Scientist: The target is a DUF2505 domain-containing protein from Nigerium: MKLTARHHFKASPDRVLAMLTDPAFLAHACERLGAHSHEVTVDGEASGSPTTSTRAVVEAPSEVSRFIGKTLTVVQTVAWGPRTASGGRDGRLDIAVPGLPVTLTGAAALSGTDAETSIDYDGELTVNVPFVGRQIEEQAAPEITGVLNSQQAIGEEWLATH

The starting minibinder is: GSEEYEELEEAVPAFFERKFSSPTLQRAAILLYAIAVIAGNEEAFEDAQDDILEEHGEDDEELQEVFEIVLEIYEAWYNGNLDAIAEILR

Folding the sequences together gives this model.
């Protein structure tokens, strides 16, 4: 199932990337989204081609918590490329939930001016459950969209206070 | 994958929509099947049935039919018997 989002920030592309590759921001975002625990690593400098990795333990949906456990581990990796000719960035996003047949894989395109940045996310949600994976993807999509909207708001608040 | 499998990927969810009278029962069938596949054991399937019964009431005859059909499809899938699934959908 295809998922798209656009985030907008009143800050330069370099400042937005610095936020998205800041371990303090990534930890803060996990906490704001209700993670029970988190582990964040950043490999490389924001001026180069950094890779971020976030492992967050979150509460499992109540419908399934008795069967798969009370918590899920969500692993997110973003591999950022070097600054493009236009001053933006291209990124590769991979999200997995160990123990579940669920992945979200995609691209991020960060662009803008000294005053404003847009990030275009374009991803593929896959639930690899025989016969009913598409129906589960459709049921999960509104929840995923809600998390994406929260991530934008958290980033906007961070940039306003940092 | 096989052409049989690809046909079943459309046929199974369409069958749940046709067979069950409400979106709630259709979602219960999908959820129960997903739990069975992910957990891979009969105990998890029975526990999922108990949760669904608690939410919807234990006297629902249509819900009992959901459990039976989903179990049949899961067992056929577990045994690699796509022909048995096709028969259930008729």
């Amino acid at each position: 199932m295809k998922l798209t989002a656009r985030h907008h920030f009143k800050a330069s592309p370099d400042r937005v990337l610095a936020m998205l590759t800041d371990p303090a921001f990534l930890a803060h975002a996990c906490e704001r989204l209700g993670a029970h625990s988190h582990e964040v690593t950043v490999d490389g400098e924001a001026s180069g081609s950094p890779t971020t990795s976030t492992r967050a333990v979150v509460e499992a949906p109540s419908e399934v918590s008795r069967f798969i456990g009370k918590t899920l581990t969500v692993v997110q990796t973003v591999a950022w490329g070097p600054r493009t000719a236009s001053g933006g960035r291209d990124g590769r996003l991979d999200i997995a939930v160990p123990g579940l047949p669920v992945t979200l894989t995609g691209a991020a395109a960060l662009s803008g001016t000294d005053a404003e940045t847009s990030i275009d996310y374009d991803g593929e949600l896959t639930v690899n459950v025989p016969f009913v994976g598409r129906q589960i993807e459709e049921q999960a999509a509104p929840e995923i969209t809600g998390v994406l909207n929260s991530q934008q708001a958290i980033g906007e608040e961070w940039l306003a206070t940092h | 994958g096989s052409e049989e499998y690809e046909e079943l990927e459309e046929a199974v969810p369409a069958f749940f929509e046709r067979k069950f009278s409400s979106p709630t029962l259709q979602r219960a069938a999908i959820l129960l099947y997903a739990i069975a596949v992910i957990a891979g054991n009969e105990e998890a399937f029975e526990d999922a049935q108990d949760d669904i019964l608690e939410e919807h009431g234990e006297d629902d005859e249509e819900l009992q039919e959901v459990f039976e059909i989903v179990l049949e499809i899961y067992e056929a899938w577990y045994n690699g018997n796509l022909d048995a699934i096709a028969e259930i959908l008729r």

Colleague: All structures and outcomes here are a model's predictions, plausible but unverified by measurement.

Scientist: Binder Tyr5, in helix 1, rests against target Phe131. Tell me if p.Tyr5Gln compromises binding.

Colleague: It doesn't; predicted binding strengthens, and this becomes the baseline. Gln5 still touches Phe131, which gains a backbone hydrogen bond from binder Glu9 and a contact with binder Ile73. The slimmer side chain may let that target loop settle in.

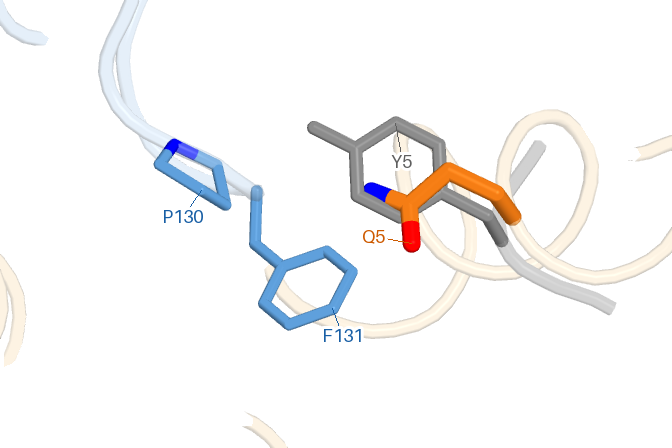
The p.Tyr5Gln site, with the old side chain gray, the new one orange, and target Pro130 and Phe131 blue. Each close-up shows one of several predicted models, with close polar atoms joined by dashes; the discussion ignores those that don't recur across predictions.

Scientist: Binder Tyr33 touches target Phe131 and Val132, while Asp51 meets target Phe67 and forms a salt bridge with Arg66. Would p.Tyr33Phe/p.Asp51Leu bind any differently from the baseline?

Colleague: Yes, more strongly in the model, so both mutations are kept. Phe33 adds target Pro130, and Leu51 retains only Phe67. Less polar side chains plausibly suit these hydrophobic patches, though neither mutation can be credited alone.

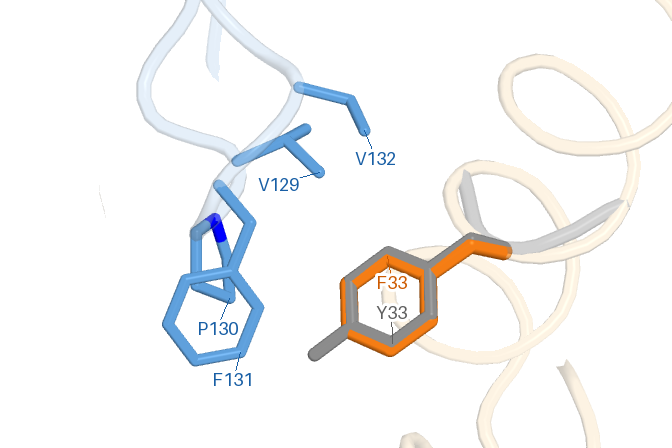
The p.Tyr33Phe site beside target Val129 through Val132.

Scientist: Binder Glu9 touches target Pro130 and Phe131, hydrogen-bonding to the latter's backbone; binder Ala39 has no steady partner. Characterise the outcome of p.Glu9Asn/p.Ala39Leu.

Colleague: Essentially unchanged predicted binding, so the baseline stays. Asn9 keeps the hydrogen bond but loses Pro130, while Leu39 reaches target Phe67. The effects may be small or may offset each other.

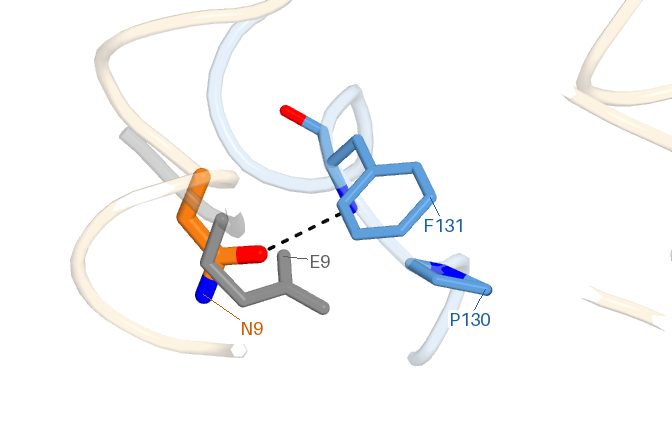
The p.Glu9Asn site with target Pro130 and Phe131.

Scientist: In binder helix 2, Thr24 makes no lasting contact, and Val37 sits against target Val129 and Pro130. Does binding survive p.Thr24Leu/p.Val37Ala intact?

Colleague: No, it is predicted to weaken. Ala37 keeps only Val129, and binder Phe33 also loses Pro130. Alanine probably covers this loop too thinly, although Leu24 could contribute.

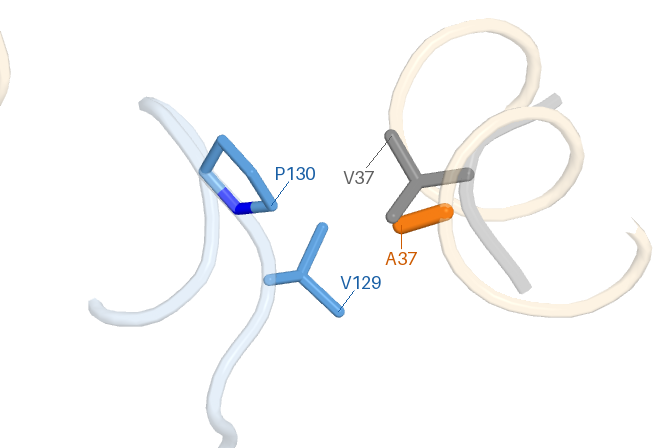
The p.Val37Ala site with target Val129 and Pro130.

Scientist: Binder Ile30 contacts target Val132, Gln135 and Ile136; binder Ala48, in helix 3, contacts target Phe67. Claim: p.Ile30Met/p.Ala48Leu and the baseline bind about equally. True or false?

Colleague: False; the mutant is expected to bind worse. Met30 loses Ile136, and Leu48 touches Phe67 while binder Asp47 loses that ring. Both replacements are hydrophobic, so shape seems the likelier problem.

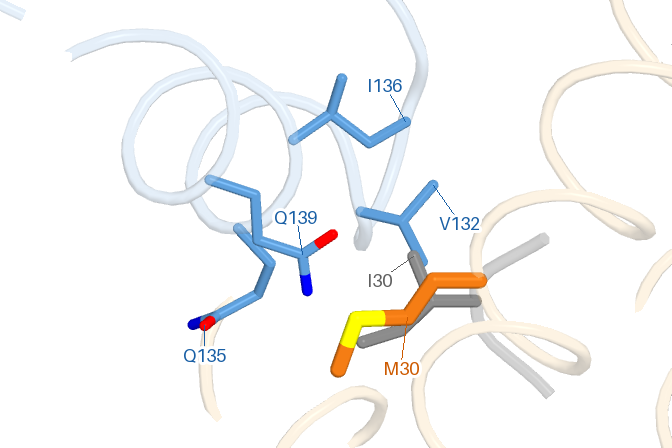
The p.Ile30Met site with target Val132, Gln135, Ile136 and Gln139.

Scientist: Binder Phe33 spans target Pro130, Phe131 and Val132. Does p.Phe33Val hurt binding?

Colleague: Yes, it hurts predicted binding badly. Val33 reaches only Val132. A short, branched side chain apparently cannot replace the broad ring against this loop.

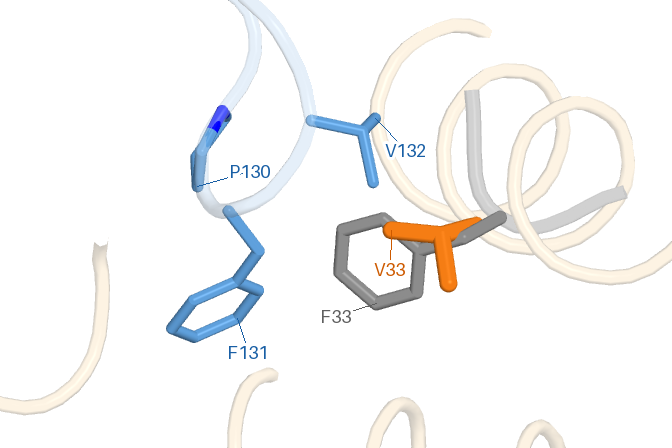
The p.Phe33Val site with target Pro130, Phe131 and Val132.

Scientist: Binder Pro23, in helix 2, has no stable target contact. Tell me if p.Pro23Lys compromises binding.

Colleague: No, modelled binding is about the same, and the baseline stands. Lys23 finds no partner either, presumably because it lies outside the interface.

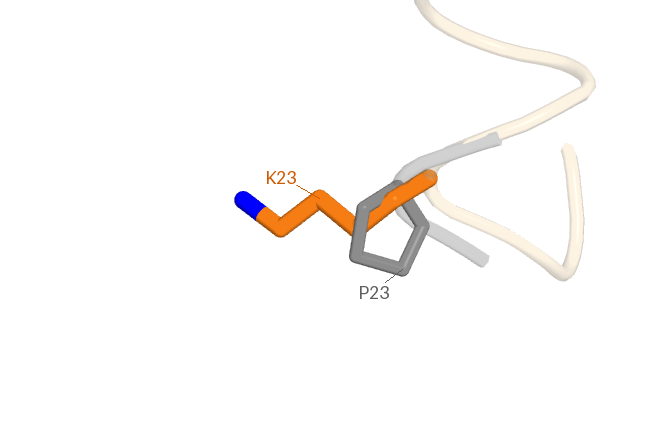
The p.Pro23Lys site, with no target residue near enough to draw.

Scientist: Next to binder Phe33 and its three loop contacts, Ala34 just grazes target Val129, Val132 and Ile136. Would p.Phe33Tyr/p.Ala34Val bind any differently?

Colleague: Yes, far more weakly, by prediction. Tyr33 adds Val129 and Val34 presses on Ile136, but binder Ile38 loses Val129 and Glu9 loses target Pro130. Valine may crowd a tight spot, though the restored hydroxyl could also matter.

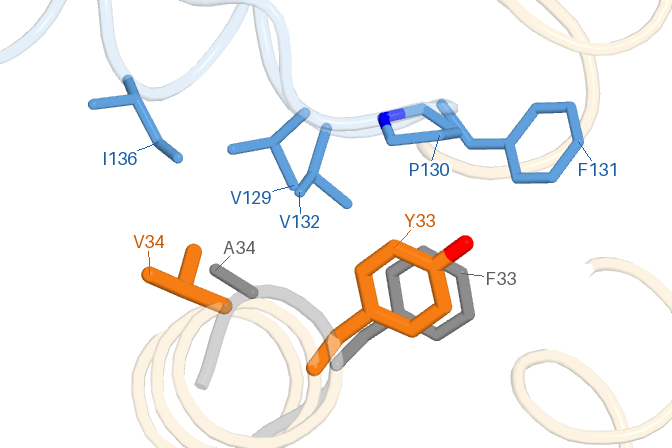
The p.Phe33Tyr/p.Ala34Val sites with target Val129 through Val132 and Ile136.

Scientist: Binder Ile38 touches target Pro101 and Val129; binder Asp47 touches target Phe67 and pairs with Arg66. Characterise the outcome of p.Ile38Phe/p.Asp47Lys.

Colleague: Severely impaired binding in the model. Phe38 trades Val129 for target Gly99 and Leu100, and Lys47 loses both partners. The ring may fit poorly between the loops, and Arg66 may repel lysine.

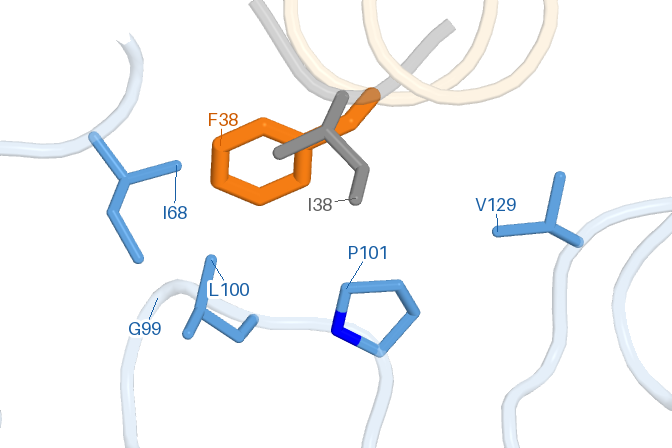
The p.Ile38Phe site with target Gly99, Leu100, Pro101 and Val129.

Scientist: Binder Glu9 hydrogen-bonds to target Phe131, and Ala48 lies against target Phe67. Does binding survive p.Glu9Arg/p.Ala48Gly intact?

Colleague: No, computed binding weakens. Arg9 gives up the hydrogen bond and sits near target Arg134, while Gly48 hardly reaches Phe67. Charge repulsion, lost packing or a floppier helix could each be responsible.

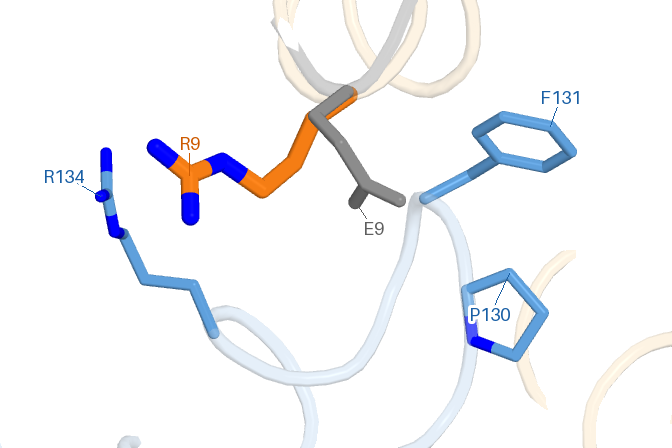
The p.Glu9Arg site with target Pro130, Phe131 and Arg134.

Scientist: Take binder Glu9 again, against target Pro130 and Phe131. Claim: p.Glu9Asn alone binds about as well as the baseline. True or false?

Colleague: True, they are predicted to bind about equally, and Glu9 stays. Asn9 preserves the backbone hydrogen bond to Phe131, suggesting that a negative charge is dispensable here.

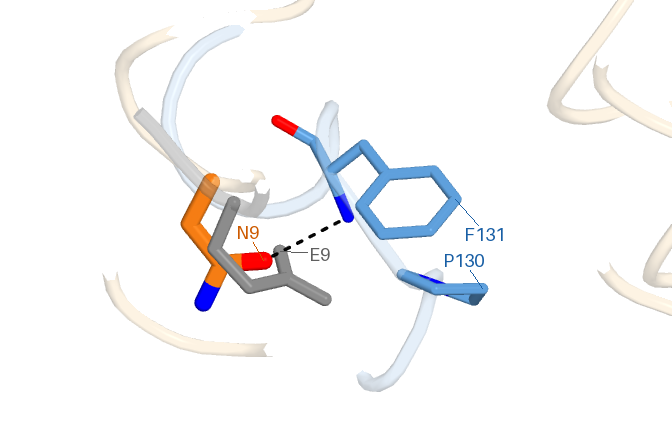
The lone p.Glu9Asn mutation beside target Pro130 and Phe131.

Scientist: Binder Ile38 bridges target Pro101 and Val129, while binder Glu54 has no consistent partner. Does p.Ile38Val/p.Glu54Lys hurt binding?

Colleague: Yes, the model says it does. Val38 keeps only Pro101, Lys54 makes no steady contact, and binder Asp47 loses its salt bridge to target Arg66. Valine may be too short to span both loops, but the charge reversal could share the blame.

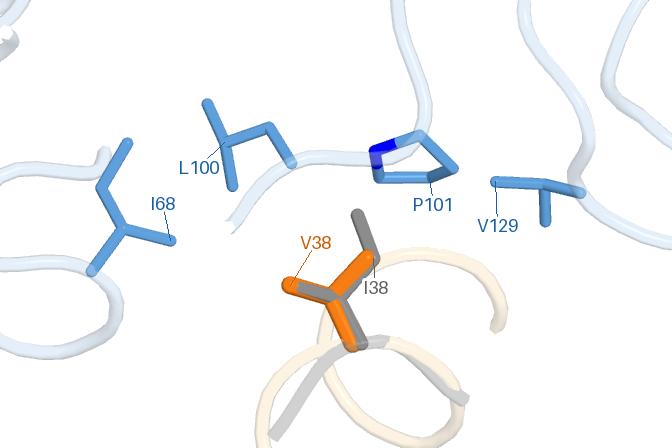
The p.Ile38Val site with target Leu100, Pro101 and Val129.

Scientist: Binder Ile85, in helix 5, leans on target Phe131. Tell me if p.Ile85Thr compromises binding.

Colleague: Yes, predicted binding is heavily compromised. Thr85 only brushes the ring. Being smaller and more polar, it probably leaves a gap in the hydrophobic pocket around Phe131.

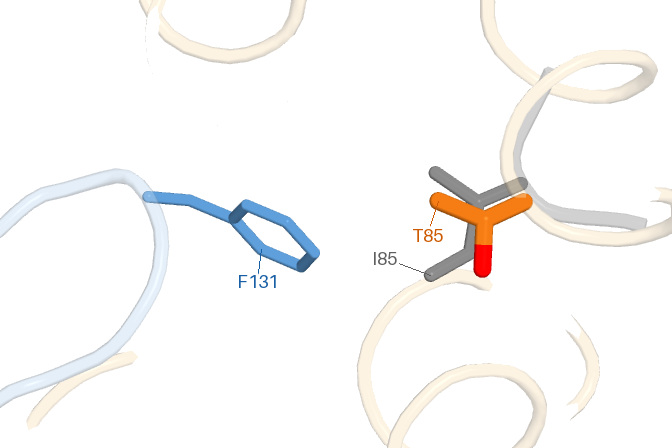
The p.Ile85Thr site with target Phe131.

Scientist: Binder Ala48 sets its methyl group against target Phe67. Would p.Ala48His bind any differently from the baseline?

Colleague: Yes, more weakly in the prediction. His48 still touches Phe67, but binder Ile38 loses target Val129 and binder Asp47 loses its salt bridge. Both losses also appear in the Leu48 mutant, so bulk here may shift the fit.

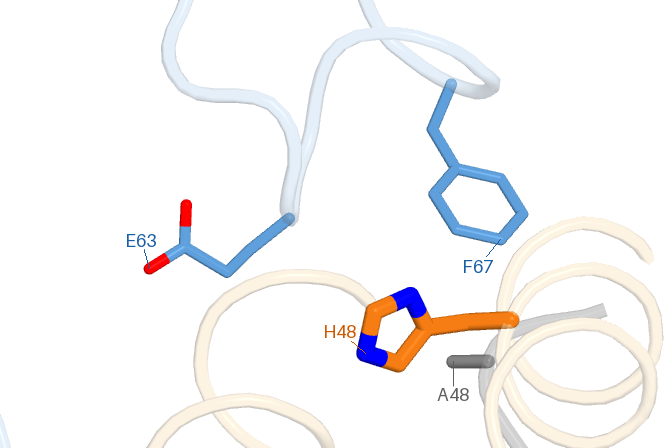
The p.Ala48His site with target Glu63 and Phe67.

Scientist: Binder Val12 and Ile73, from helices 1 and 4, both contact target Phe131. Characterise the outcome of p.Val12Ala/p.Ile73Arg.

Colleague: Greatly impaired predicted binding. The model cannot place the binder reliably, so contacts offer no explanation. Shrinking one pocket wall and charging another plausibly spoils the site for Phe131.

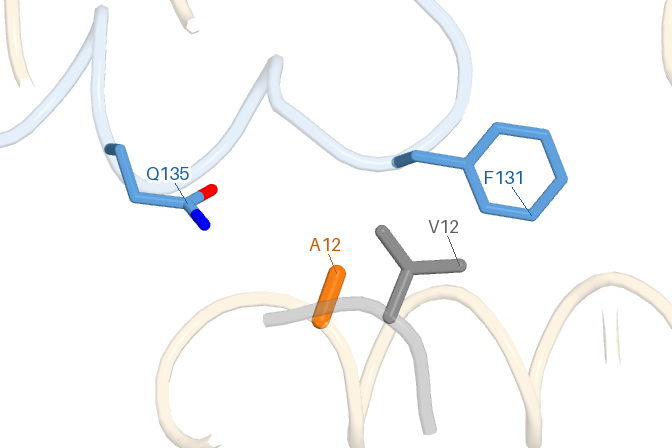
The p.Val12Ala site with target Phe131 and Gln135.

Scientist: Return to binder Ile38, on target Pro101 and Val129, and binder Asp47, on target Arg66 and Phe67. Does binding survive p.Ile38His/p.Asp47Tyr intact?

Colleague: No, it is expected to weaken sharply. His38 moves to target Gly99 and Leu100, hydrogen-bonding to the Gly99 backbone, and Tyr47 holds no steady contact. The new bond apparently cannot make up for what is lost.

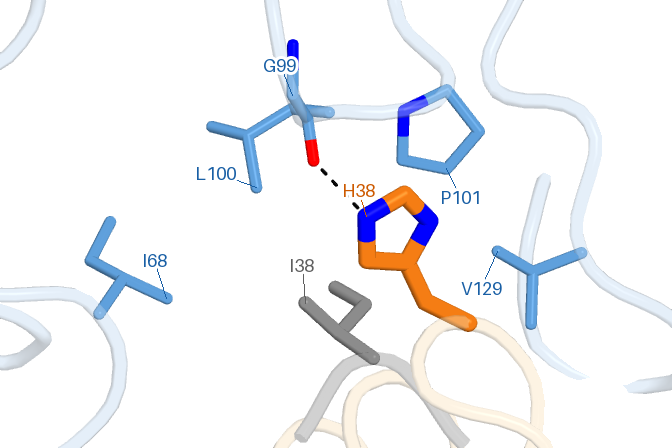
The p.Ile38His site with target Gly99, Leu100, Pro101 and Val129.

Scientist: In binder helix 2, Leu31 skims target Val64, and Ala39 lacks a regular partner. Claim: p.Leu31Phe/p.Ala39Leu and the baseline bind about equally. True or false?

Colleague: False; the mutant is predicted to bind better and becomes the baseline. Both new side chains meet target Phe67, and target Arg66 switches its salt bridge from binder Asp47 to Glu54. Fuller burial of Phe67 likely helps. Leu39 brings no gain alongside Asn9, which hints at a role for Phe31, but no mutant isolates it.

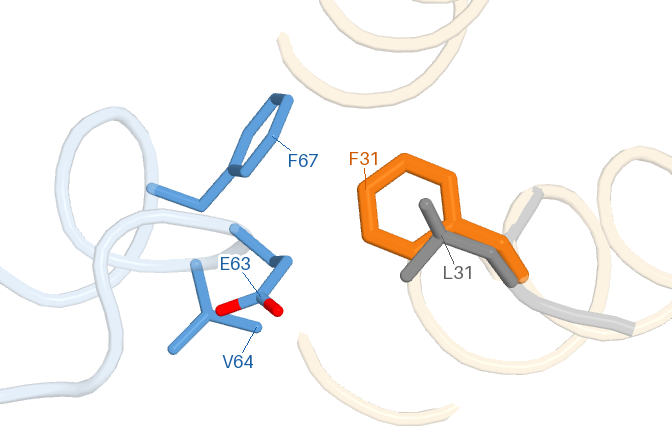
The p.Leu31Phe site with target Glu63, Val64 and Phe67.

Scientist: Binder Val12 contacts target Phe131, and Ala34 lightly touches target Val129, Val132 and Ile136. Does p.Val12Ile/p.Ala34Ile hurt binding?

Colleague: Yes, predicted binding suffers greatly, with no dependable arrangement to read contacts from. Crowding is plausible, since both mutants that enlarge Ala34 fare very poorly, though each carries another mutation.

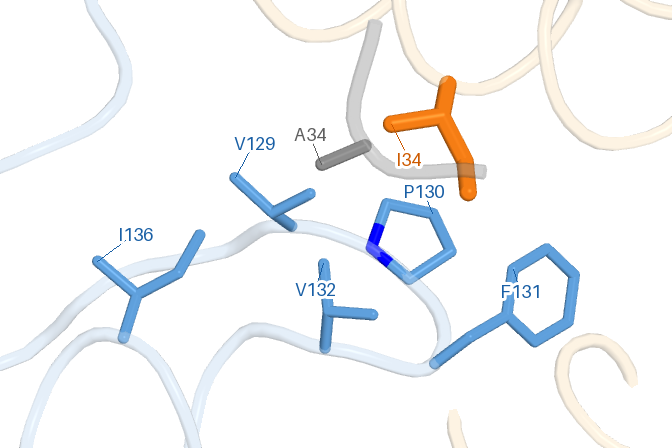
The p.Ala34Ile site with target Val129 through Val132 and Ile136.

Scientist: Which design comes out best overall?

Colleague: The one carrying p.Tyr5Gln/p.Leu31Phe/p.Tyr33Phe/p.Ala39Leu/p.Asp51Leu. Its interface is confidently modelled, and it is predicted to bind far better than the start: GSEEQEELEEAVPAFFERKFSSPTLQRAAIFLFAIAVILGNEEAFEDAQDLILEEHGEDDEELQEVFEIVLEIYEAWYNGNLDAIAEILR

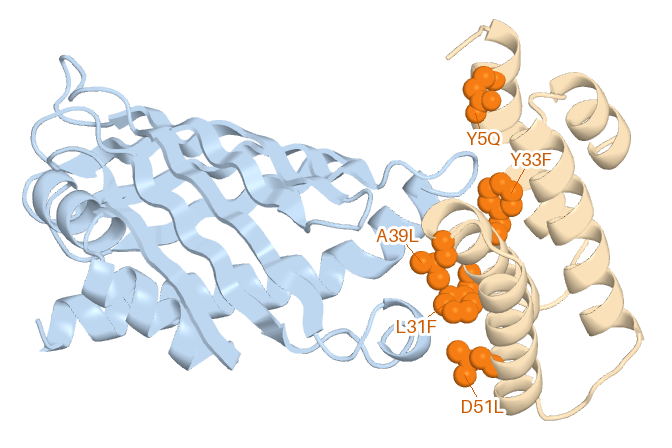
The whole final complex, with the target pale blue, the binder pale orange, and side chains that differ from the start as orange spheres.

Scientist: So what does this target want from a binder?

Colleague: The predictions favor close hydrophobic packing around two target rings. Phe131 and its loop are held by binder Leu8, Val12, Phe33, Val37, Ile73, Trp77 and Ile85, with Gln at position 5 and a hydrogen-bonding Glu or Asn at 9. Nearby, isoleucine suits binder positions 30 and 38, reaching target Ile136 and Val129 respectively. Target Phe67 is surrounded by binder Phe31, Ile35, Leu39, Leu51 and a small Ala48, with an acidic residue close by for target Arg66.

The predictions argue most directly against shrinking binder Phe33, putting a small polar residue at 85, or adding bulk at 48. Paired mutations also caution against enlarging Ala34, trimming Val37, replacing Ile38, and placing positive charge at 9, 47 or 73.